Scientist: The target is 2-iminobutanoate/2-iminopropanoate deaminase, with this sequence: MSAVIRKIIHTAAAPAAIGPYSQAVLVDRTVYVSGQIGLDAASGQLVAGGVLPQTKQALMNMGEILKAAGCGYENVVKTTVLLTDINEFNNVNDVYKQFFSSNPPARAAYQVSALPKGALVEIEAVAVLGPFTEAS

The starting minibinder is: GRAERRRRFIRRVVRRYKRMGYKNGAVAFRVYSRLNRLAARMSEEEADELYRIAFEVLDEELANQ

The predicted pose of the binder on its target:
């Protein structure tokens, strides 16, 4: 069996890893993107305004990491959405659907007790480098 | 007024990216990236209004397809 190819993904355009993790890891054609919260990459602080701006910024951070990995939102096949208040899920969806509209990824969403830095939302993703052939 | 001018501006930008062939996620990403740079030169109140307008325009142009 051939060795598995692994590439550590890094970009300064997304929040730096502050701890023992990578922003993403590419294994052969599969990209595992670390959970993103609504941090501004330059300041390292959560963006103001609550769950809507935080969701937008988390997905922006994911987008920078996907770009560094050589793909985009259309390559994402699975997401996991973590919330500190499940009643905010519809608000998260309003932003989320701007990034994931046609053929959206498989998804889990659930409430957690707390997220890093007091974030209201965290989104992790699995992507597969394309191109895809869409089956009917 | 100013809000209407900003709405027309953002809509033109969204539609230009769509004509260039960007998919919805990439359109949203590029629009918000551009607005982040503009907002850095604004008061917090002006920036909040800009983002509210952007959210509405993107919802109209992308998420309701």

All structures and binding outcomes here are computed predictions, not measurements.

Binder Ala28 rests against target Gln98 and Phe99, and binder Asp59 forms a salt bridge with target Lys97. Should A28L with D59S go into affinity maturation?

Colleague: No; the pair is predicted to undermine binding badly, and no reliable complex emerges. Leucine may crowd a tight spot, and serine gives up the charge, but the two effects can't be separated.

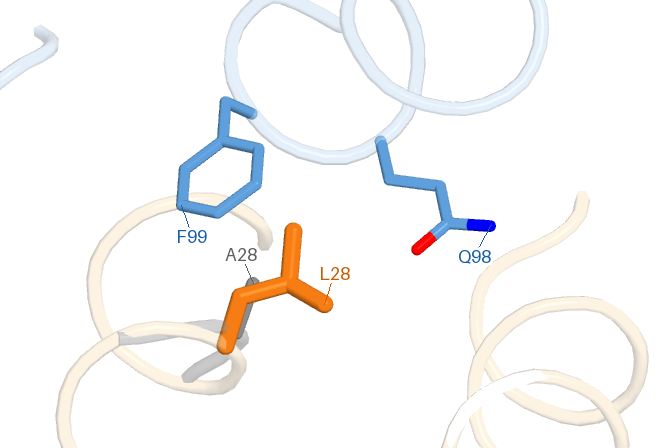
A28L is shown beside target Gln98 and Phe99, with the old side chain gray, the new one orange and target residues blue. Each close-up shows one of several predicted models, with close polar atoms joined by dashes; a bond that most other predictions lack is treated as absent in the text.

Scientist: Take G25F, S33W, D59L and L62Y. Asp59 has its salt bridge, while the others only graze the target: Gly25 at Tyr73, Gln98 and Phe99, Ser33 at Met60, and Leu62 at Gln98 and Ser101. If I order this mutant, should I expect better or worse binding?

Colleague: Expect much worse. It finds no convincing placement, perhaps because three new aromatic rings need more room than the interface offers.

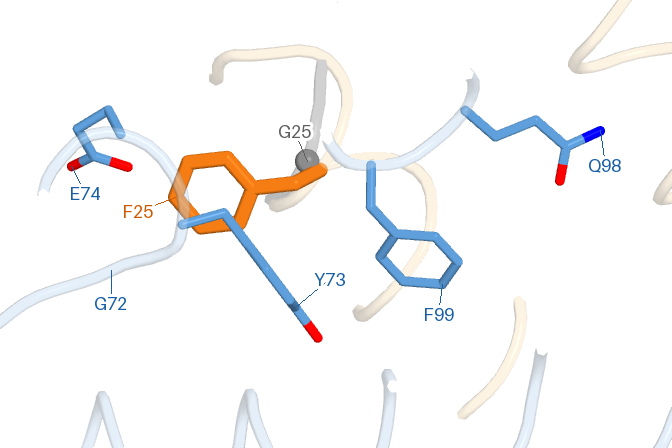
G25F is overlaid on the earlier pose, near target Tyr73, Gln98 and Phe99.

Scientist: Binder Asn24, in helix 2, hydrogen-bonds to target Ser101. Does N24R bind more tightly than the incumbent?

Colleague: No, predicted binding is essentially unchanged, so the starting design stays. Arginine instead bonds to the target's Lys97 backbone and lies against its Gln98, Phe99 and Phe100. Binder Gly25 and Leu62 gain contacts while Ala63 loses one, and the exchanges apparently cancel.

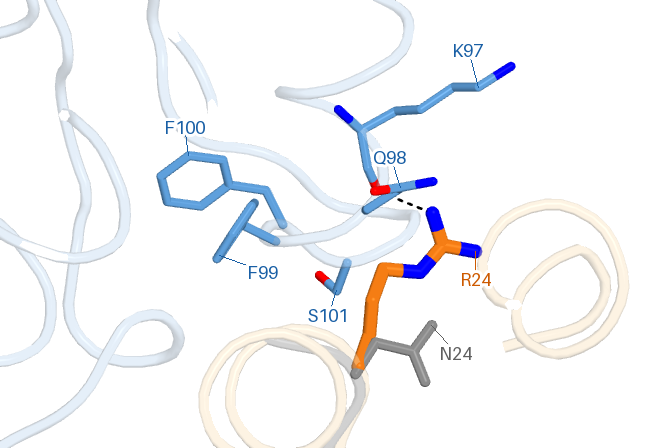
N24R is shown with target Lys97 through Ser101.

Scientist: Binder Gly1 has no stable target contact, and Ala63, in helix 3, touches target Lys97. Claim: G1S with A63V binds about as well as the incumbent. True or false?

Colleague: False; this mutant is predicted to bind better and becomes the incumbent. Val63 touches both Lys97 and Gln98 of the target, while Ser1 stays unengaged. Valine's extra methyl groups plausibly cover the carbon stems of those polar side chains, though neither edit appears alone.

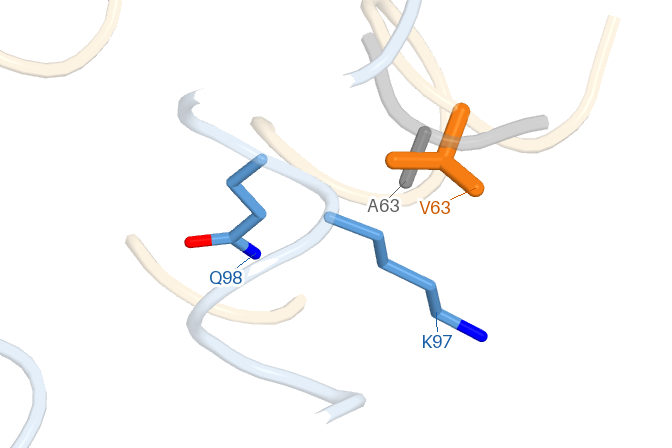
A63V is shown against target Lys97 and Gln98.

Scientist: Consider A26K, F29I, Y32F and F55V. Ala26 brushes target Tyr73, and Phe29 covers target Met60, Gly63, Glu64 and Tyr73. Tyr32 meets target Lys56, Met60 and Phe99, Phe55 meets target Asp94, Val95 and Gln98, and both hydrogen-bond with that glutamine. Briefly, how does binding change?

Colleague: Predicted binding erodes severely, leaving no credible bound arrangement. Losing Tyr32's hydroxyl and replacing two rings with beta-branched side chains, which suit helices less well, could each contribute.

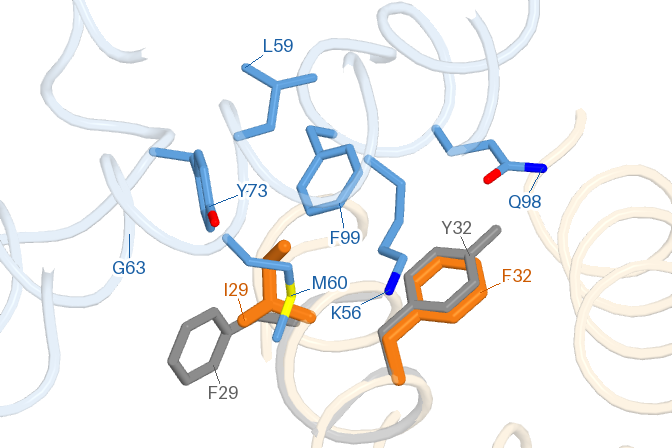
F29I and Y32F are overlaid on the earlier pose, near target Lys56, Met60, Tyr73 and Gln98.

Scientist: Should M20E, F29M, F55L and N64R go into maturation? Met20 and Asn64 make no lasting target contact, while Phe29 and Phe55 occupy the patches around target Tyr73 and Val95.

Colleague: Yes; together they boost computed binding, and all four carry forward. Met29 keeps target Gly63, Glu64 and Tyr73 but not Met60. Leu55 keeps target Asp94, Val95 and the backbone hydrogen bond with Gln98. Binder Asn36 gains a bond to target Gln57, and Asp59 regains its salt bridge, while Glu20 and Arg64 stay unengaged. Slimmer hydrophobic side chains may let the helices settle better, but no single edit can take the credit.

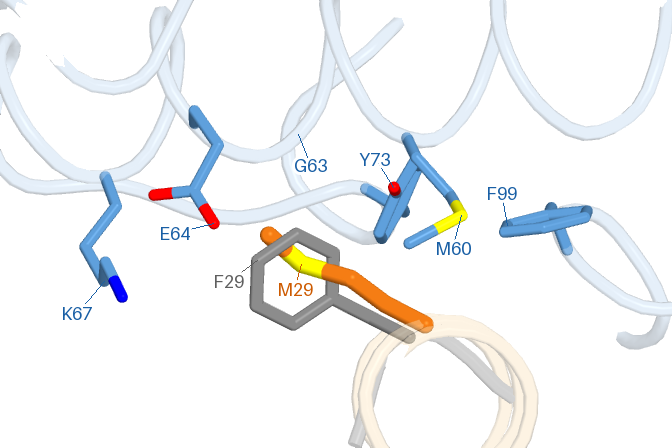
F29M is shown among target Met60, Gly63, Glu64 and Tyr73.

Scientist: I'm weighing an order for M29S, Y32E, L55V and L58F. The first three positions cover the target around Tyr73, Met60 and Val95, and Leu58 leans on target Gln98. Better or worse than the incumbent?

Colleague: Worse; modelled binding drops steeply, with no dependable fit. Serine and glutamate probably strip away too much of the binder's nonpolar contact surface.

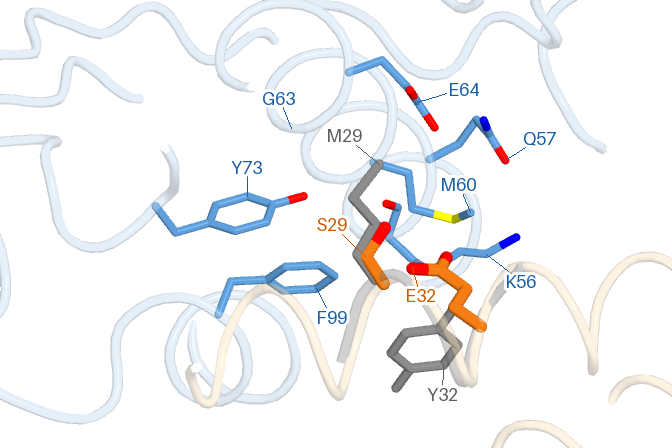
M29S and Y32E are overlaid on the earlier pose, near target Lys56, Met60 and Tyr73.

Scientist: Does A28Q alone, replacing the methyl group against target Gln98 and Phe99, tighten binding?

Colleague: No; predicted binding is far weaker, and the mutant has no well-defined position on the target. Helix 2 likely approaches too closely here to fit a glutamine.

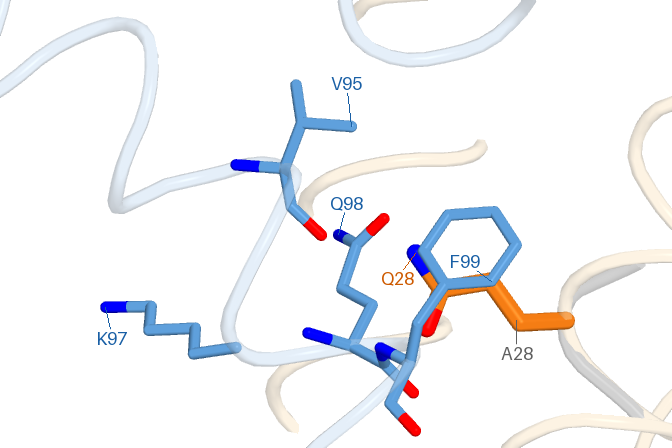
A28Q is overlaid on the earlier pose, near target Val95, Gln98 and Phe99.

Scientist: A26I, A28Q, L55R and D59W replace residues beside target Tyr73, Phe99, Val95 and Lys97, respectively. True or false: this mutant and the incumbent bind about equally?

Colleague: False; it is predicted to bind much worse and yields no trustworthy complex. A28Q does that by itself, so this says little about the other three edits.

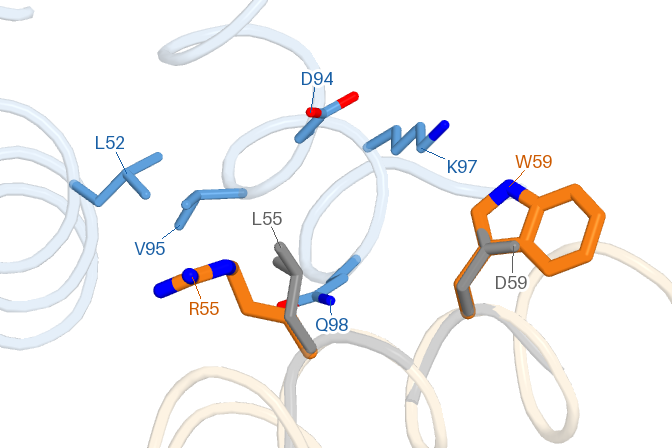
L55R and D59W are overlaid on the earlier pose, near target Asp94, Val95 and Lys97.

Scientist: Explain the effect of N24L, A28Y, M29V and V63Y. Asn24 bonds to target Ser101, Met29 lies by target Tyr73, and Ala28 and Val63 both touch target Gln98.

Colleague: They sharply erode computed binding, and no clear docking remains. A ring at cramped position 28 is a plausible cause, although three other contact residues change with it.

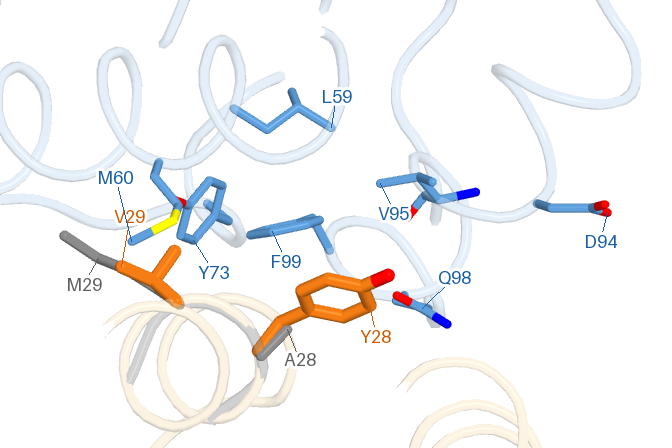
M29V and A28Y are overlaid on the earlier pose, near target Met60, Tyr73 and Phe99.

Scientist: Do N36Q, L55F, L58Y and L62V belong in maturation? Asn36 hydrogen-bonds to target Lys56 and Gln57, Leu55 and Leu58 engage target Gln98, and Leu62 now has a backbone hydrogen bond with target Ser101.

Colleague: No; they are expected to undermine binding greatly. Gln36 loses target Lys56, Phe55 trades packing against target Val95 for Gln98, and Val62 disengages. Binder Lys23 and Ala28 also lose contacts. New hydrogen bonds form, including one from Tyr58 to the target's Gln98 backbone, but apparently don't compensate.

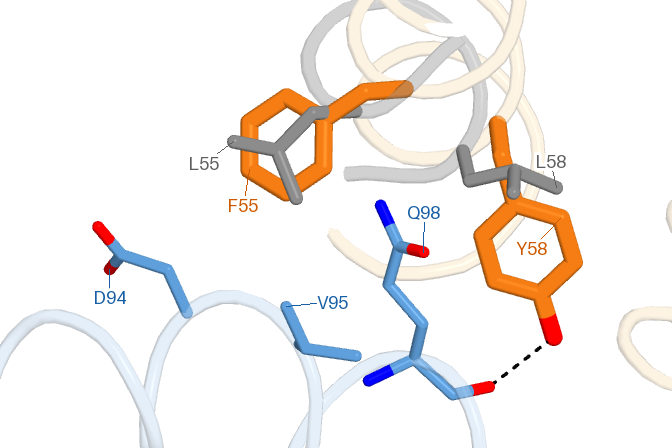
L55F and L58Y are shown with target Asp94, Val95 and Gln98.

Scientist: Binder Ala54 skims target Gln98, and Asp59 pairs with target Lys97. Before I order A54T with D59Y, does it bind better or worse?

Colleague: Far worse, by prediction. Tyr59 lies against the lysine without a salt bridge, Thr54 holds no contact, and binder Val63 slips off target Gln98. The lost charge pair is the likeliest reason, though threonine may also strain helix 3.

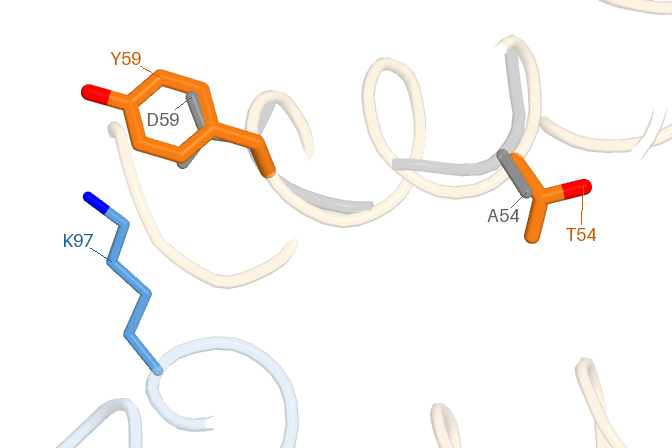
D59Y and A54T are shown with target Lys97.

Scientist: N36D changes the helix 2 asparagine that bonds to target Lys56 and Gln57. Does this mutant bind more tightly?

Colleague: Yes, it is predicted to, and it becomes the incumbent. Asp36 forms a salt bridge with target Lys56, giving up the Gln57 bond, and binder Met29 now reaches target Met60. Aspartate is nearly the same shape as asparagine, so it probably adds charge attraction without demanding more space.

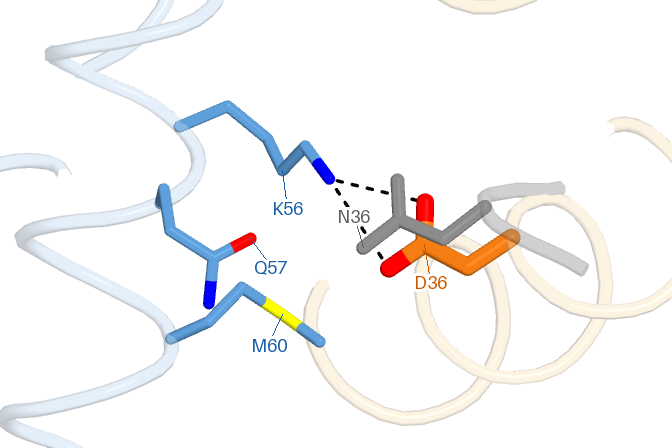
N36D is shown with target Lys56, Gln57 and Met60.

Scientist: Binder Ala26 hardly reaches target Tyr73, whereas Tyr32 spans target Lys56, Met60, Gln98 and Phe99. Claim: A26I with Y32R leaves binding about equal. True or false?

Colleague: False; modelled binding is much worse, with no reliable placement. Arginine removes the ring and brings positive charge near target Lys56, which seems unfavorable, but A26I may share the blame.

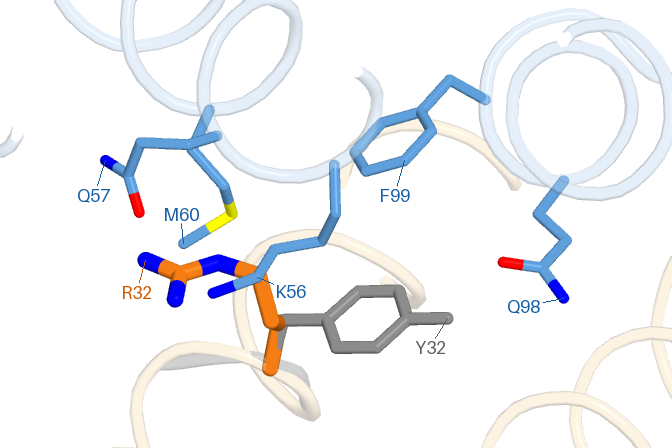
Y32R is overlaid on the earlier pose, near target Lys56, Met60, Gln98 and Phe99.

Scientist: What do K23E, A28K, A54R and L58P do? Lys23, in a loop, touches target Glu74, and the other three sit by target Gln98.

Colleague: They weaken predicted binding drastically, and no convincing complex forms. Repulsion between glutamates, crowding at position 28 and a proline within helix 3 are all possible causes.

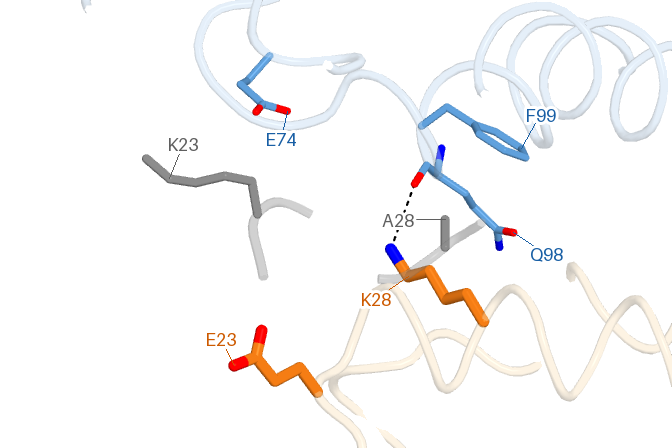
A28K and K23E are shown with target Glu74, Gln98 and Phe99.

Scientist: Should L62P go into maturation? Leu62, near the end of helix 3, has that backbone bond with target Ser101.

Colleague: No; computed binding suffers heavily. Pro62 makes no lasting contact, binder Val63 loses target Lys97, and binder Lys23 loses target Glu74, although Asn24 and Gly25 gain hydrogen bonds. Proline lacks a backbone amide hydrogen and probably distorts the end of the helix.

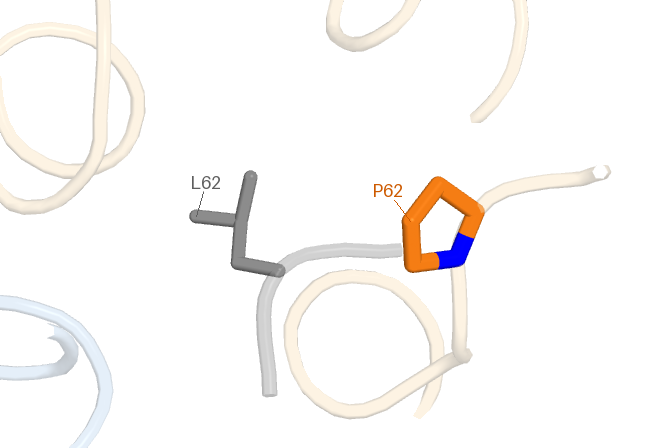
L62P is shown with the old binder laid onto the new pose and no target residue near enough to draw.

Scientist: Suppose I order A28Y alone, changing the alanine against target Gln98 and Phe99. Better or worse?

Colleague: Worse; predicted binding falls a long way, without a credible fit. Tyrosine and glutamine each fail here alone despite their different chemistry, which points to size as the problem.

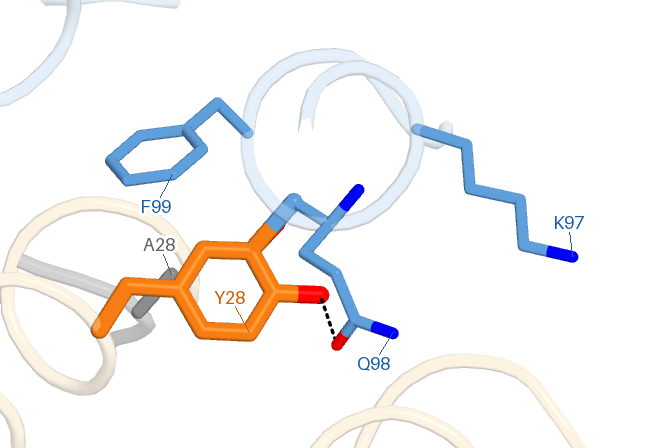
A28Y is shown with target Lys97, Gln98 and Phe99.

Scientist: Which design is best overall?

Colleague: The incumbent carrying G1S, M20E, F29M, N36D, F55L, A63V and N64R, which is predicted to bind far better than the start and has a confidently modelled interface. Its sequence is: SRAERRRRFIRRVVRRYKREGYKNGAVAMRVYSRLDRLAARMSEEEADELYRIALEVLDEELVRQ

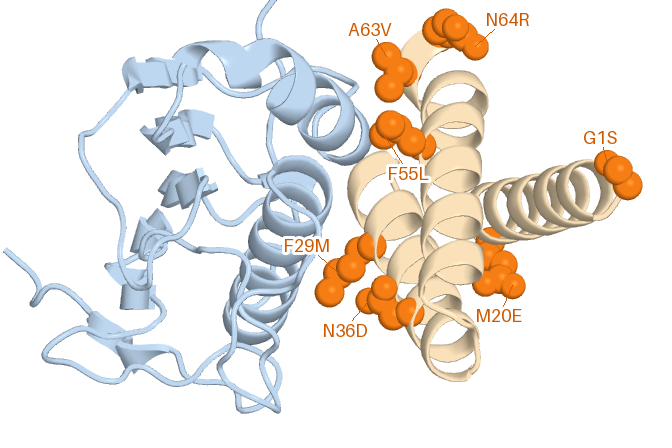
The whole final complex is shown with the target pale blue, the binder pale orange and side chains that differ from the start as orange spheres.

Scientist: What does this target want from a binder?

Colleague: The predictions favor two closely fitted helices with acidic partners for the target's lysines. On helix 2, that means a small Ala28 against target Gln98 and Phe99, a flexible, hydrophobic Met29 by target Met60 and Tyr73, and an aromatic Tyr32 that both packs and hydrogen-bonds. On helix 3, aliphatic Leu55, Leu58 and Val63 cover target Asp94, Val95, Lys97 and Gln98. Binder Asp36 and Asp59 pair with target Lys56 and Lys97, while Asn24 and Leu62 bond to target Ser101. Position 24 also tolerates arginine.

The predictions argue most directly against enlarging Ala28 or putting proline at 62. They also disfavor replacing Tyr32 or removing Asp59's charge, though that evidence comes only from combined edits.